The target is the molybdopterin synthase sulfur carrier subunit from Secundilactobacillus.

Target sequence: MGGMTMQLKVKLFAMLREQLGETVTLNLGDKATAEAVKPALIERFPAAKPILETARLAINQDFVSDEAMTLAPGDEVALIPPVSGG

Starting antibody Fv, with heavy (HC) and light (LC) chains each numbered sequentially: VH: QVQLVQSGAEVKKPGASVKVSCKASGYNFRDNFLNWVRQAPGQGLEWMGWILPDFGVTNYAQKVQGRVTMTADTSTSTAYMDLRSLRSDDTAVYYCARHYYDDSSGYYTYLDVWGQGTTVTVSS VL: DIVMTQTPLSLSVTPGQPASISCKSSQSRVGYTGNDLLYWYLQKPGQPPQLLIYEASNRFSGVPDRFSGSGSGTDFTLKISRVEAEDVGIYYCMQLDKDSYTFGQGTKVEIK

A model of the two together, with the target as the first chain:
Amino acid sequence: MGGMTMQLKVKLFAMLREQLGETVTLNLGDKATAEAVKPALIERFPAAKPILETARLAINQDFVSDEAMTLAPGDEVALIPPVSGG
Amino acid sequence: QVQLVQSGAEVKKPGASVKVSCKASGYNFRDNFLNWVRQAPGQGLEWMGWILPDFGVTNYAQKVQGRVTMTADTSTSTAYMDLRSLRSDDTAVYYCARHYYDDSSGYYTYLDVWGQGTTVTVSS
Amino acid sequence: DIVMTQTPLSLSVTPGQPASISCKSSQSRVGYTGNDLLYWYLQKPGQPPQLLIYEASNRFSGVPDRFSGSGSGTDFTLKISRVEAEDVGIYYCMQLDKDSYTFGQGTKVEIK
Repeated sequence: MGGMTMQLKVKLFAMLREQLGETVTLNLGDKATAEAVKPALIERFPAAKPILETARLAINQDFVSDEAMTLAPGDEVALIPPVSGG
Repeated sequence: QVQLVQSGAEVKKPGASVKVSCKASGYNFRDNFLNWVRQAPGQGLEWMGWILPDFGVTNYAQKVQGRVTMTADTSTSTAYMDLRSLRSDDTAVYYCARHYYDDSSGYYTYLDVWGQGTTVTVSS
Repeated sequence: DIVMTQTPLSLSVTPGQPASISCKSSQSRVGYTGNDLLYWYLQKPGQPPQLLIYEASNRFSGVPDRFSGSGSGTDFTLKISRVEAEDVGIYYCMQLDKDSYTFGQGTKVEIK
């Protein structure tokens, strides 16, 4: 019945930082994977969808290559827009 | 005033490593990409990669992928570029340069401030 | 793969005369402002490069108004309306391609 949740702090940079602030806290399921991060941010901030869709997710100092990667509470997570914007 | 000050010249033998430092001042070092660009004698400019200091994420040019490590120490506002397995064609002047987002007039983006350069000579 | 081609590679100019440098890119790139992500740098002898023009046509702070950039898409031009002795050096165009930078070969400008 009651689901387990995990709080995840996502660091934001460049235009995302300007629009959404330095960090955003997400509440995700306890077995969430890297692929859940951008949809959760888009649901919360639909006006930022174009920038969020172009941004790259980085976890623990690496860009994500495996979107099925399970997130842990201690993971450092960032969304980094392209240097060029597209 | 924004400054990037680099470490001094290096002379290395083939197969060695070199670590060049770039100390930043006068701006938010943590939140701006820092780039490394090199220039072989008599040649043009060649981009090597960047680091985002606060998070530590990097992006390297294909030509140096596997031989370069870029790091940053946000407590000293200093970036480092470590190039391994040196070859004679790595002889160059190495520059650090700040990438800036100018949000005051519509999010213009440019590579504006450069360090003075560090000469690395690789010879037997 | 972006290829940046500058012409000419060398240019000798009589002081006070105009100069024009062409930069052609194999692909077009557009940034947040809708402008082409094309940049011009001057490297004076013994110095690091310095930014002249950003996003195709915008003069960087402190750059004299004798420098102007134009063009769009894949064809870009840097013009110097009256070349002065202090303008000697190597001019580079550069394009920002998503997360990486590509420089042209450079154009050496000399006074004759």

All structures and binding outcomes here are computational predictions, and none has been measured.

## Design 1: HC D54L + LC L96S

HC D54, in CDR-H2, forms a salt bridge with target K11 and touches F13. LC L96, in CDR-L3, rests against target V83 and S84. With both substitutions, the antibody is predicted to bind less strongly. No reliable pose emerges. Losing either the charge pair or the leucine's nonpolar contact could be responsible.

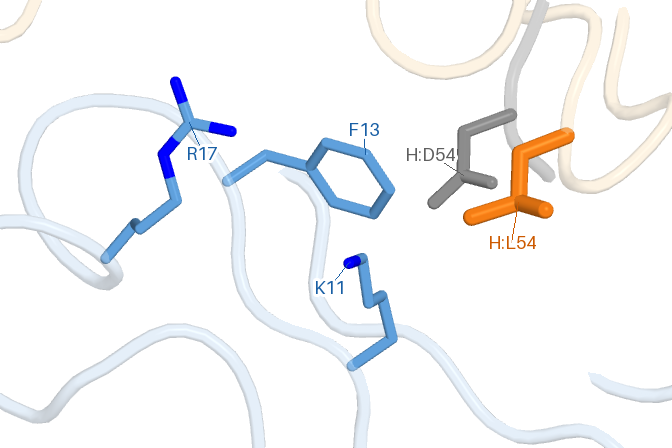
HC D54L near target K11, F13 and R17, with the old side chain gray, the new one orange and target residues blue. Only one of the repeated predictions is pictured each time, with dashes for its possible hydrogen bonds; only those that persist from model to model count as bonds in the text.

## Design 2: LC L96K

This time only the leucine against target V83 and S84 changes. Compared with the template, the computed effect on binding is negative, and the complex is uncertain. A charged lysine is probably a poor partner for the nonpolar valine.

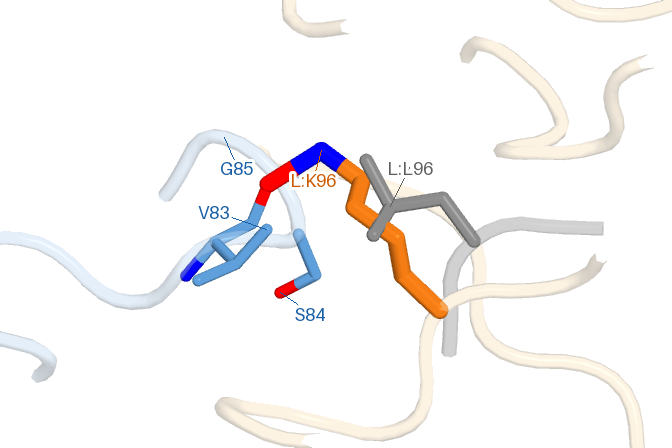
LC L96K beside target V83, S84 and G85.

## Design 3: HC F55S + LC L96A

HC F55, in CDR-H2, lies against target F13, A58, Q61, E76, V77 and A78, while LC L96 meets V83 and S84. Following these substitutions, predicted binding is reduced. The model cannot place the antibody dependably. Both replacements remove hydrophobic bulk, but their effects cannot be separated.

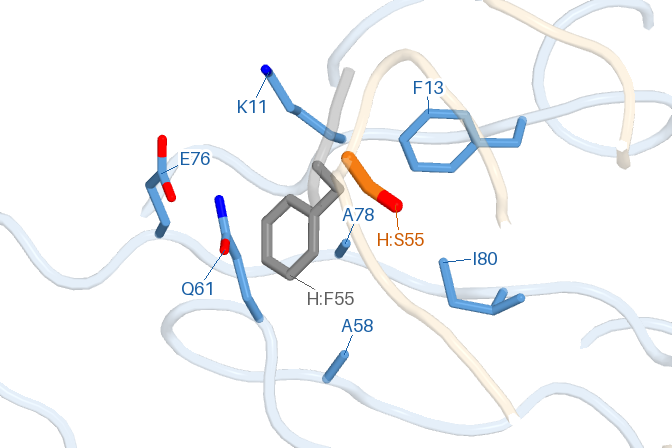
HC F55S with target K11, F13, A58, Q61, E76, A78 and I80.

## Design 4: HC L52R + HC Y101W

HC L52 contacts target F13 and I80. HC Y101, in CDR-H3, touches target A14 and V83 and hydrogen bonds to the V83 backbone. The model reports impaired binding, with no trustworthy arrangement. Arginine brings charge to a greasy patch and tryptophan lacks the tyrosine hydroxyl, so either could be at fault.

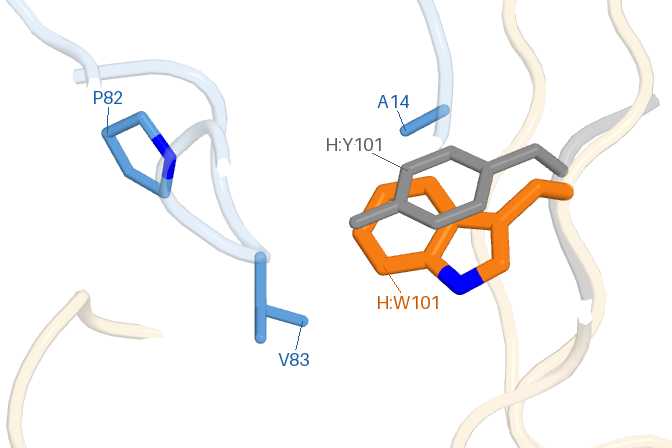
HC Y101W overlaid on the template's pose, with target A14, P82 and V83.

## Design 5: HC V57A

HC V57 sits against target F63 and I80. If it becomes alanine, binding is expected to be poorer. The pose is unresolved, but a lone methyl group plausibly leaves a gap beside these hydrophobic residues.

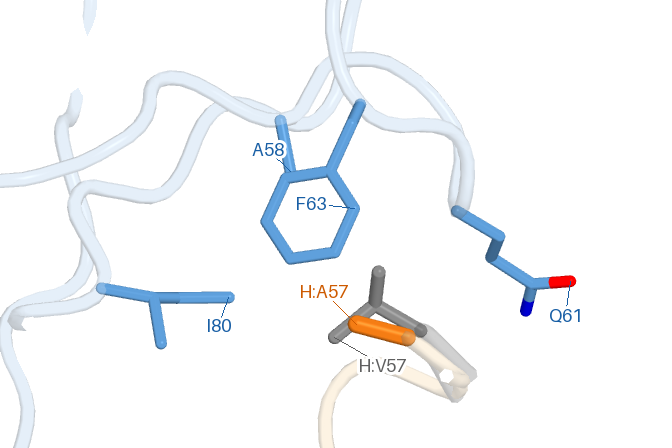
HC V57A overlaid on the template's pose, with target A58, Q61, F63 and I80.

## Design 6: HC W50F + LC V30T

HC W50 touches target F63 and V83, whereas LC V30, in CDR-L1, has no consistent target contact. The predicted verdict is destabilizing for binding, and no clear complex forms. Phenylalanine gives up both ring area and a hydrogen bond donor, though the LC substitution could also matter by altering its loop.

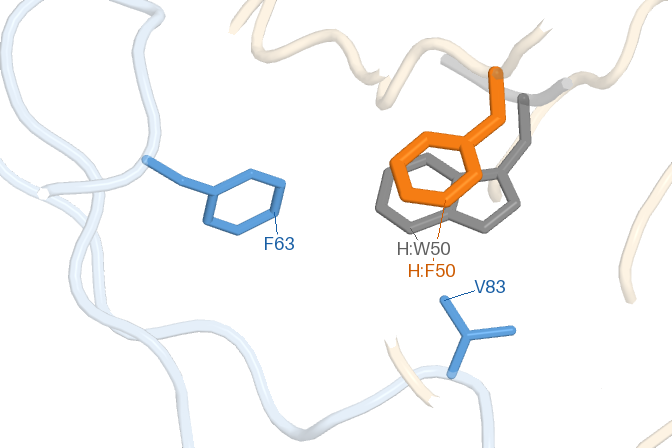
HC W50F beside target F63 and V83.

## Design 7: HC F55S + LC L96M

HC F55 covers the target patch around F13 and A78, and LC L96 adjoins target V83 and S84. Edited this way, the antibody is predicted to bind more weakly. Its placement is again doubtful. Methionine stays hydrophobic, which makes the lost ring the likelier cause, but neither substitution is tested alone.

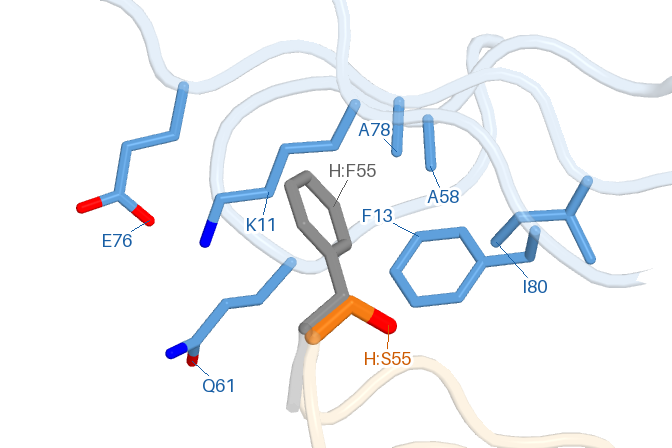
HC F55S overlaid on the template's pose, with target K11, F13, A58, Q61, E76, A78 and I80.

## Design 8: HC F33A + LC K98Y

HC F33, in CDR-H1, leans on target I80 and V83. LC K98, in CDR-L3, makes backbone-to-backbone hydrogen bonds with target V83 and S84. Against the template, the pair computes as negative for binding, without a dependable pose. Alanine may leave a hydrophobic hollow, or tyrosine may disturb the backbone pairing.

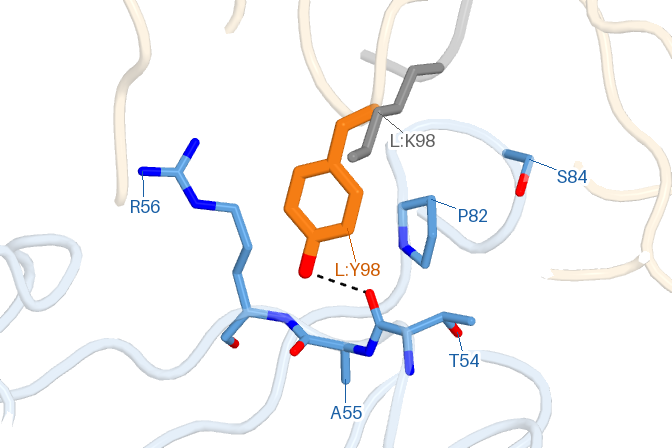
LC K98Y near target T54, A55, R56, P82 and S84.

## Design 9: HC F55Y

This adds just a hydroxyl to the ring lying against target F13, A58, Q61 and E76 through A78. After the substitution, modelled binding is reduced. The pose is too uncertain to inspect, but the site may lack room or a hydrogen bond partner for the extra oxygen.

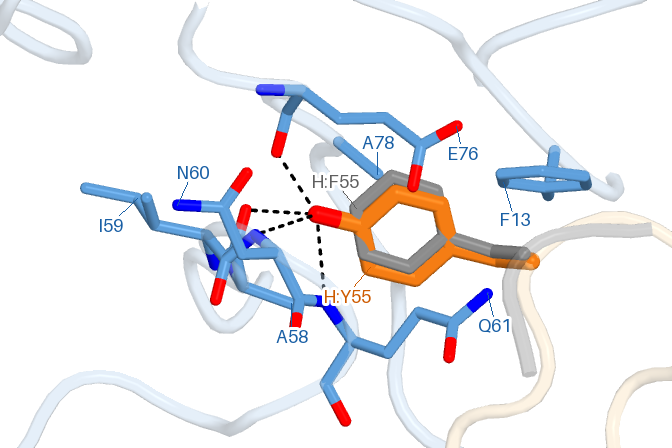
HC F55Y with target F13, A58, I59, N60, Q61, E76 and A78.

## Design 10: LC D99N

LC D99 forms a salt bridge with target R56 and hydrogen bonds to the V83 backbone. The prediction for asparagine is impaired binding, with no settled complex. Since the two side chains are nearly the same size, the negative charge near R56 is probably what matters.

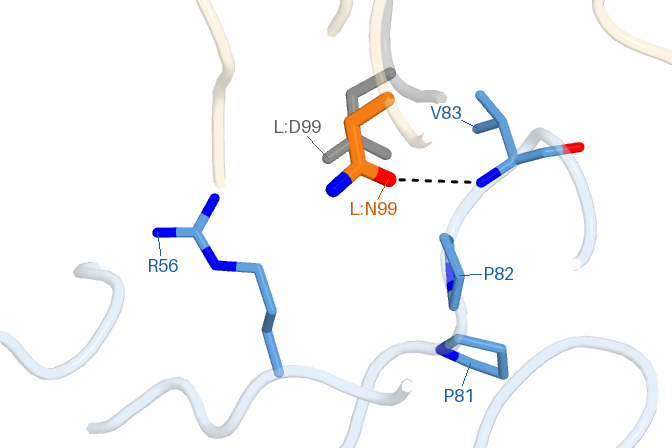
LC D99N near target R56, P81, P82 and V83.

## Design 11: LC K98E

LC K98 holds target V83 and S84 through its backbone. If it becomes glutamate, binding is predicted to be better. The backbone hydrogen bonds survive, LC E98 also touches target P82, and HC D103 gains contact with target E18. An acid likely suits the neighborhood of target R56 better than a base, although this model shows no salt bridge between them. LC K98E joins the template.

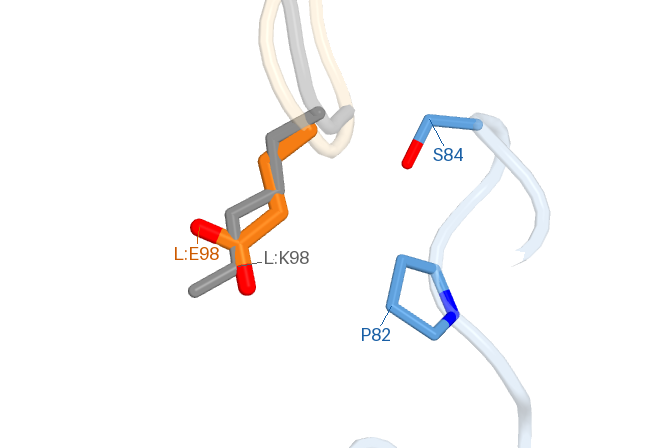
LC K98E beside target P82 and S84.

## Design 12: HC D31P + LC L37I

HC D31 forms a salt bridge with target R17 but also sits near the like-charged E22. LC L37 touches target S84. The computed verdict is roughly neutral for binding. Proline still contacts R17 and isoleucine still meets S84, while HC F55 loses a contact with target I59. Removing the repulsion may offset losing the salt bridge. The template stays as it is.

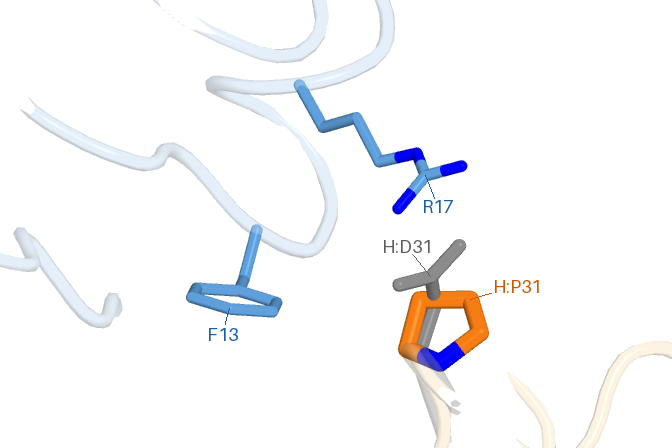
HC D31P beside target F13 and R17.

## Design 13: HC G56H + LC L37V

HC G56 only grazes target Q61, and LC L37 contacts target S84. With these substitutions, the antibody is predicted to bind about as strongly. Histidine settles against Q61 and HC Y101 gains a hydrogen bond to target E18, but the shorter valine hardly reaches S84 and HC F55 loses target I59. These gains and losses may cancel, and neither substitution is kept.

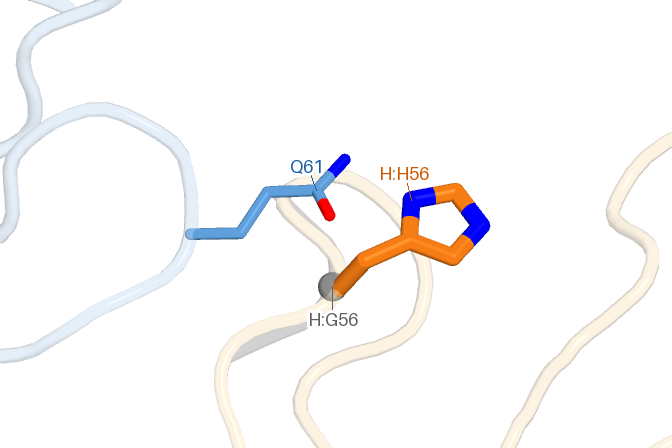
HC G56H beside target Q61.

## Design 14: HC W50Y + LC T33S

HC W50 rests on target F63 and V83, while LC T33 makes no lasting target contact. Relative to the template, the computed outcome is positive for binding.

Tyrosine keeps both contacts and adds a hydrogen bond to target R56, which the phenylalanine of design 6 could not supply. LC S33 touches target G86 and hydrogen bonds to its backbone. Elsewhere, HC Y107 gains target G85 and G86, HC V57 trades I80 for D62, HC F55 loses I59, and HC D103 loses E18. A better hold on R56 or on the target's C-terminal tail could explain the gain. Both substitutions are carried forward, and neither can take sole credit.

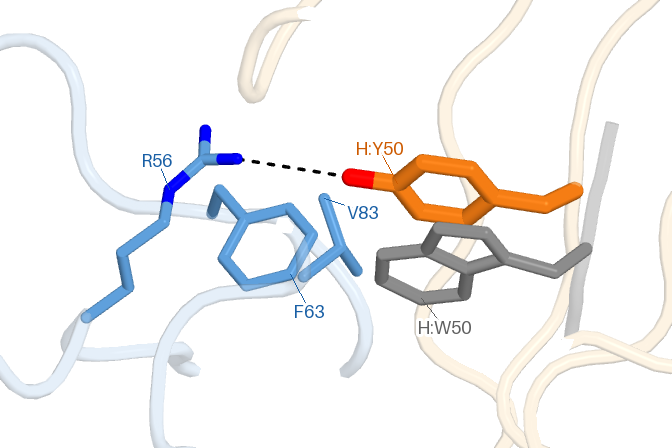
HC W50Y with target R56, F63 and V83.

## Design 15: LC E98Y

In the current template, LC E98 forms a salt bridge and a backbone hydrogen bond with target R56, and also hydrogen bonds to S84 and the V83 backbone. Following the switch to tyrosine, predicted binding is sharply reduced. No credible pose remains. A bulky neutral ring presumably cannot sustain this polar network, consistent with glutamate also outdoing lysine here.

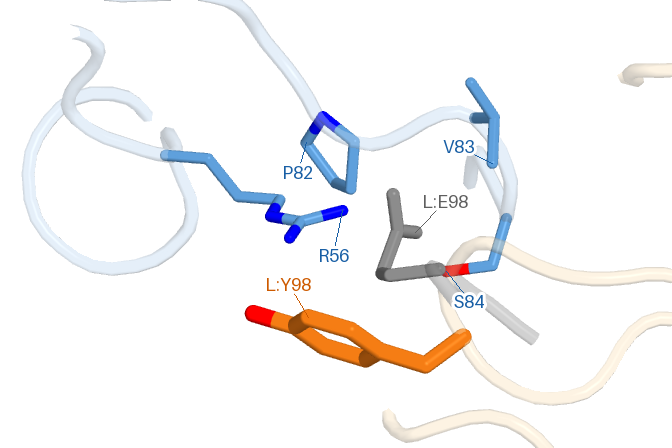
LC E98Y overlaid on the template's pose, with target R56, P82, V83 and S84.

## Design 16: HC F55L

HC F55 still occupies the target patch formed by F13, A58, Q61 and E76 through A78. For leucine, the model gives severely impaired binding and no reliable complex. Hydrophobicity alone seems insufficient. Taken with the serine and tyrosine results, this suggests a site fitted to a flat, unsubstituted ring.

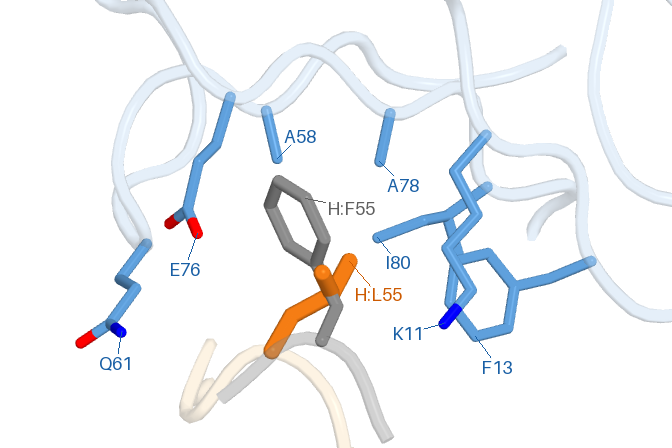
HC F55L with target K11, F13, A58, Q61, E76, A78 and I80.

## Design 17: HC Y107W

HC Y107, in CDR-H3, touches target M15, G85 and G86. If it becomes tryptophan, binding is expected to be much better. The indole retains those contacts and also reaches target I51. The larger ring probably fills the space between the helical residues M15 and I51 and the glycine tail more completely. This substitution is kept.

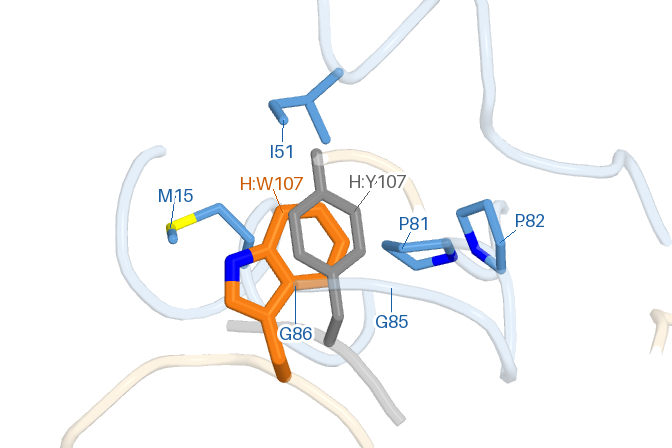
HC Y107W with target M15, I51, P81, P82, G85 and G86.

## What the target wants

The best design combines HC W50Y + HC Y107W + LC T33S + LC K98E. It has a confidently modelled interface and is predicted to bind far better than the starting antibody.

Final sequence: VH: QVQLVQSGAEVKKPGASVKVSCKASGYNFRDNFLNWVRQAPGQGLEWMGYILPDFGVTNYAQKVQGRVTMTADTSTSTAYMDLRSLRSDDTAVYYCARHYYDDSSGWYTYLDVWGQGTTVTVSS VL: DIVMTQTPLSLSVTPGQPASISCKSSQSRVGYSGNDLLYWYLQKPGQPPQLLIYEASNRFSGVPDRFSGSGSGTDFTLKISRVEAEDVGIYYCMQLDEDSYTFGQGTKVEIK

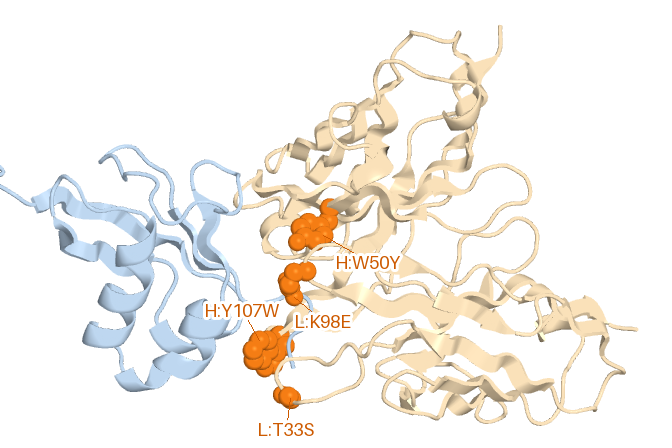
The final complex, with the target pale blue, the antibody pale orange and side chains that differ from the start as orange spheres.

The predictions favor phenylalanine at HC 55 against target F13, A58 and A78, and tryptophan at HC 107 against M15, I51 and the terminal glycines. They also support keeping HC V57 near target F63 and LC L96 against V83. HC F33, L52, D54 and Y101 look worth retaining, though each was only changed in a pair.

Near target R56, the models prefer negative charge. LC E98 makes that salt bridge in the final complex while hydrogen bonding to V83 and S84. LC D99 mattered in the starting antibody, although it is no longer a final contact. HC Y50 and LC S33 are favored together, but their new hydrogen bonds do not persist in the last model, leaving contacts with target F63 and G86, respectively.

HC 31, HC 56 and LC 37 appear more tolerant. The predictions argue against replacing HC F55, shrinking HC V57, putting lysine at LC 96, or giving up the acidic side chains near target R56.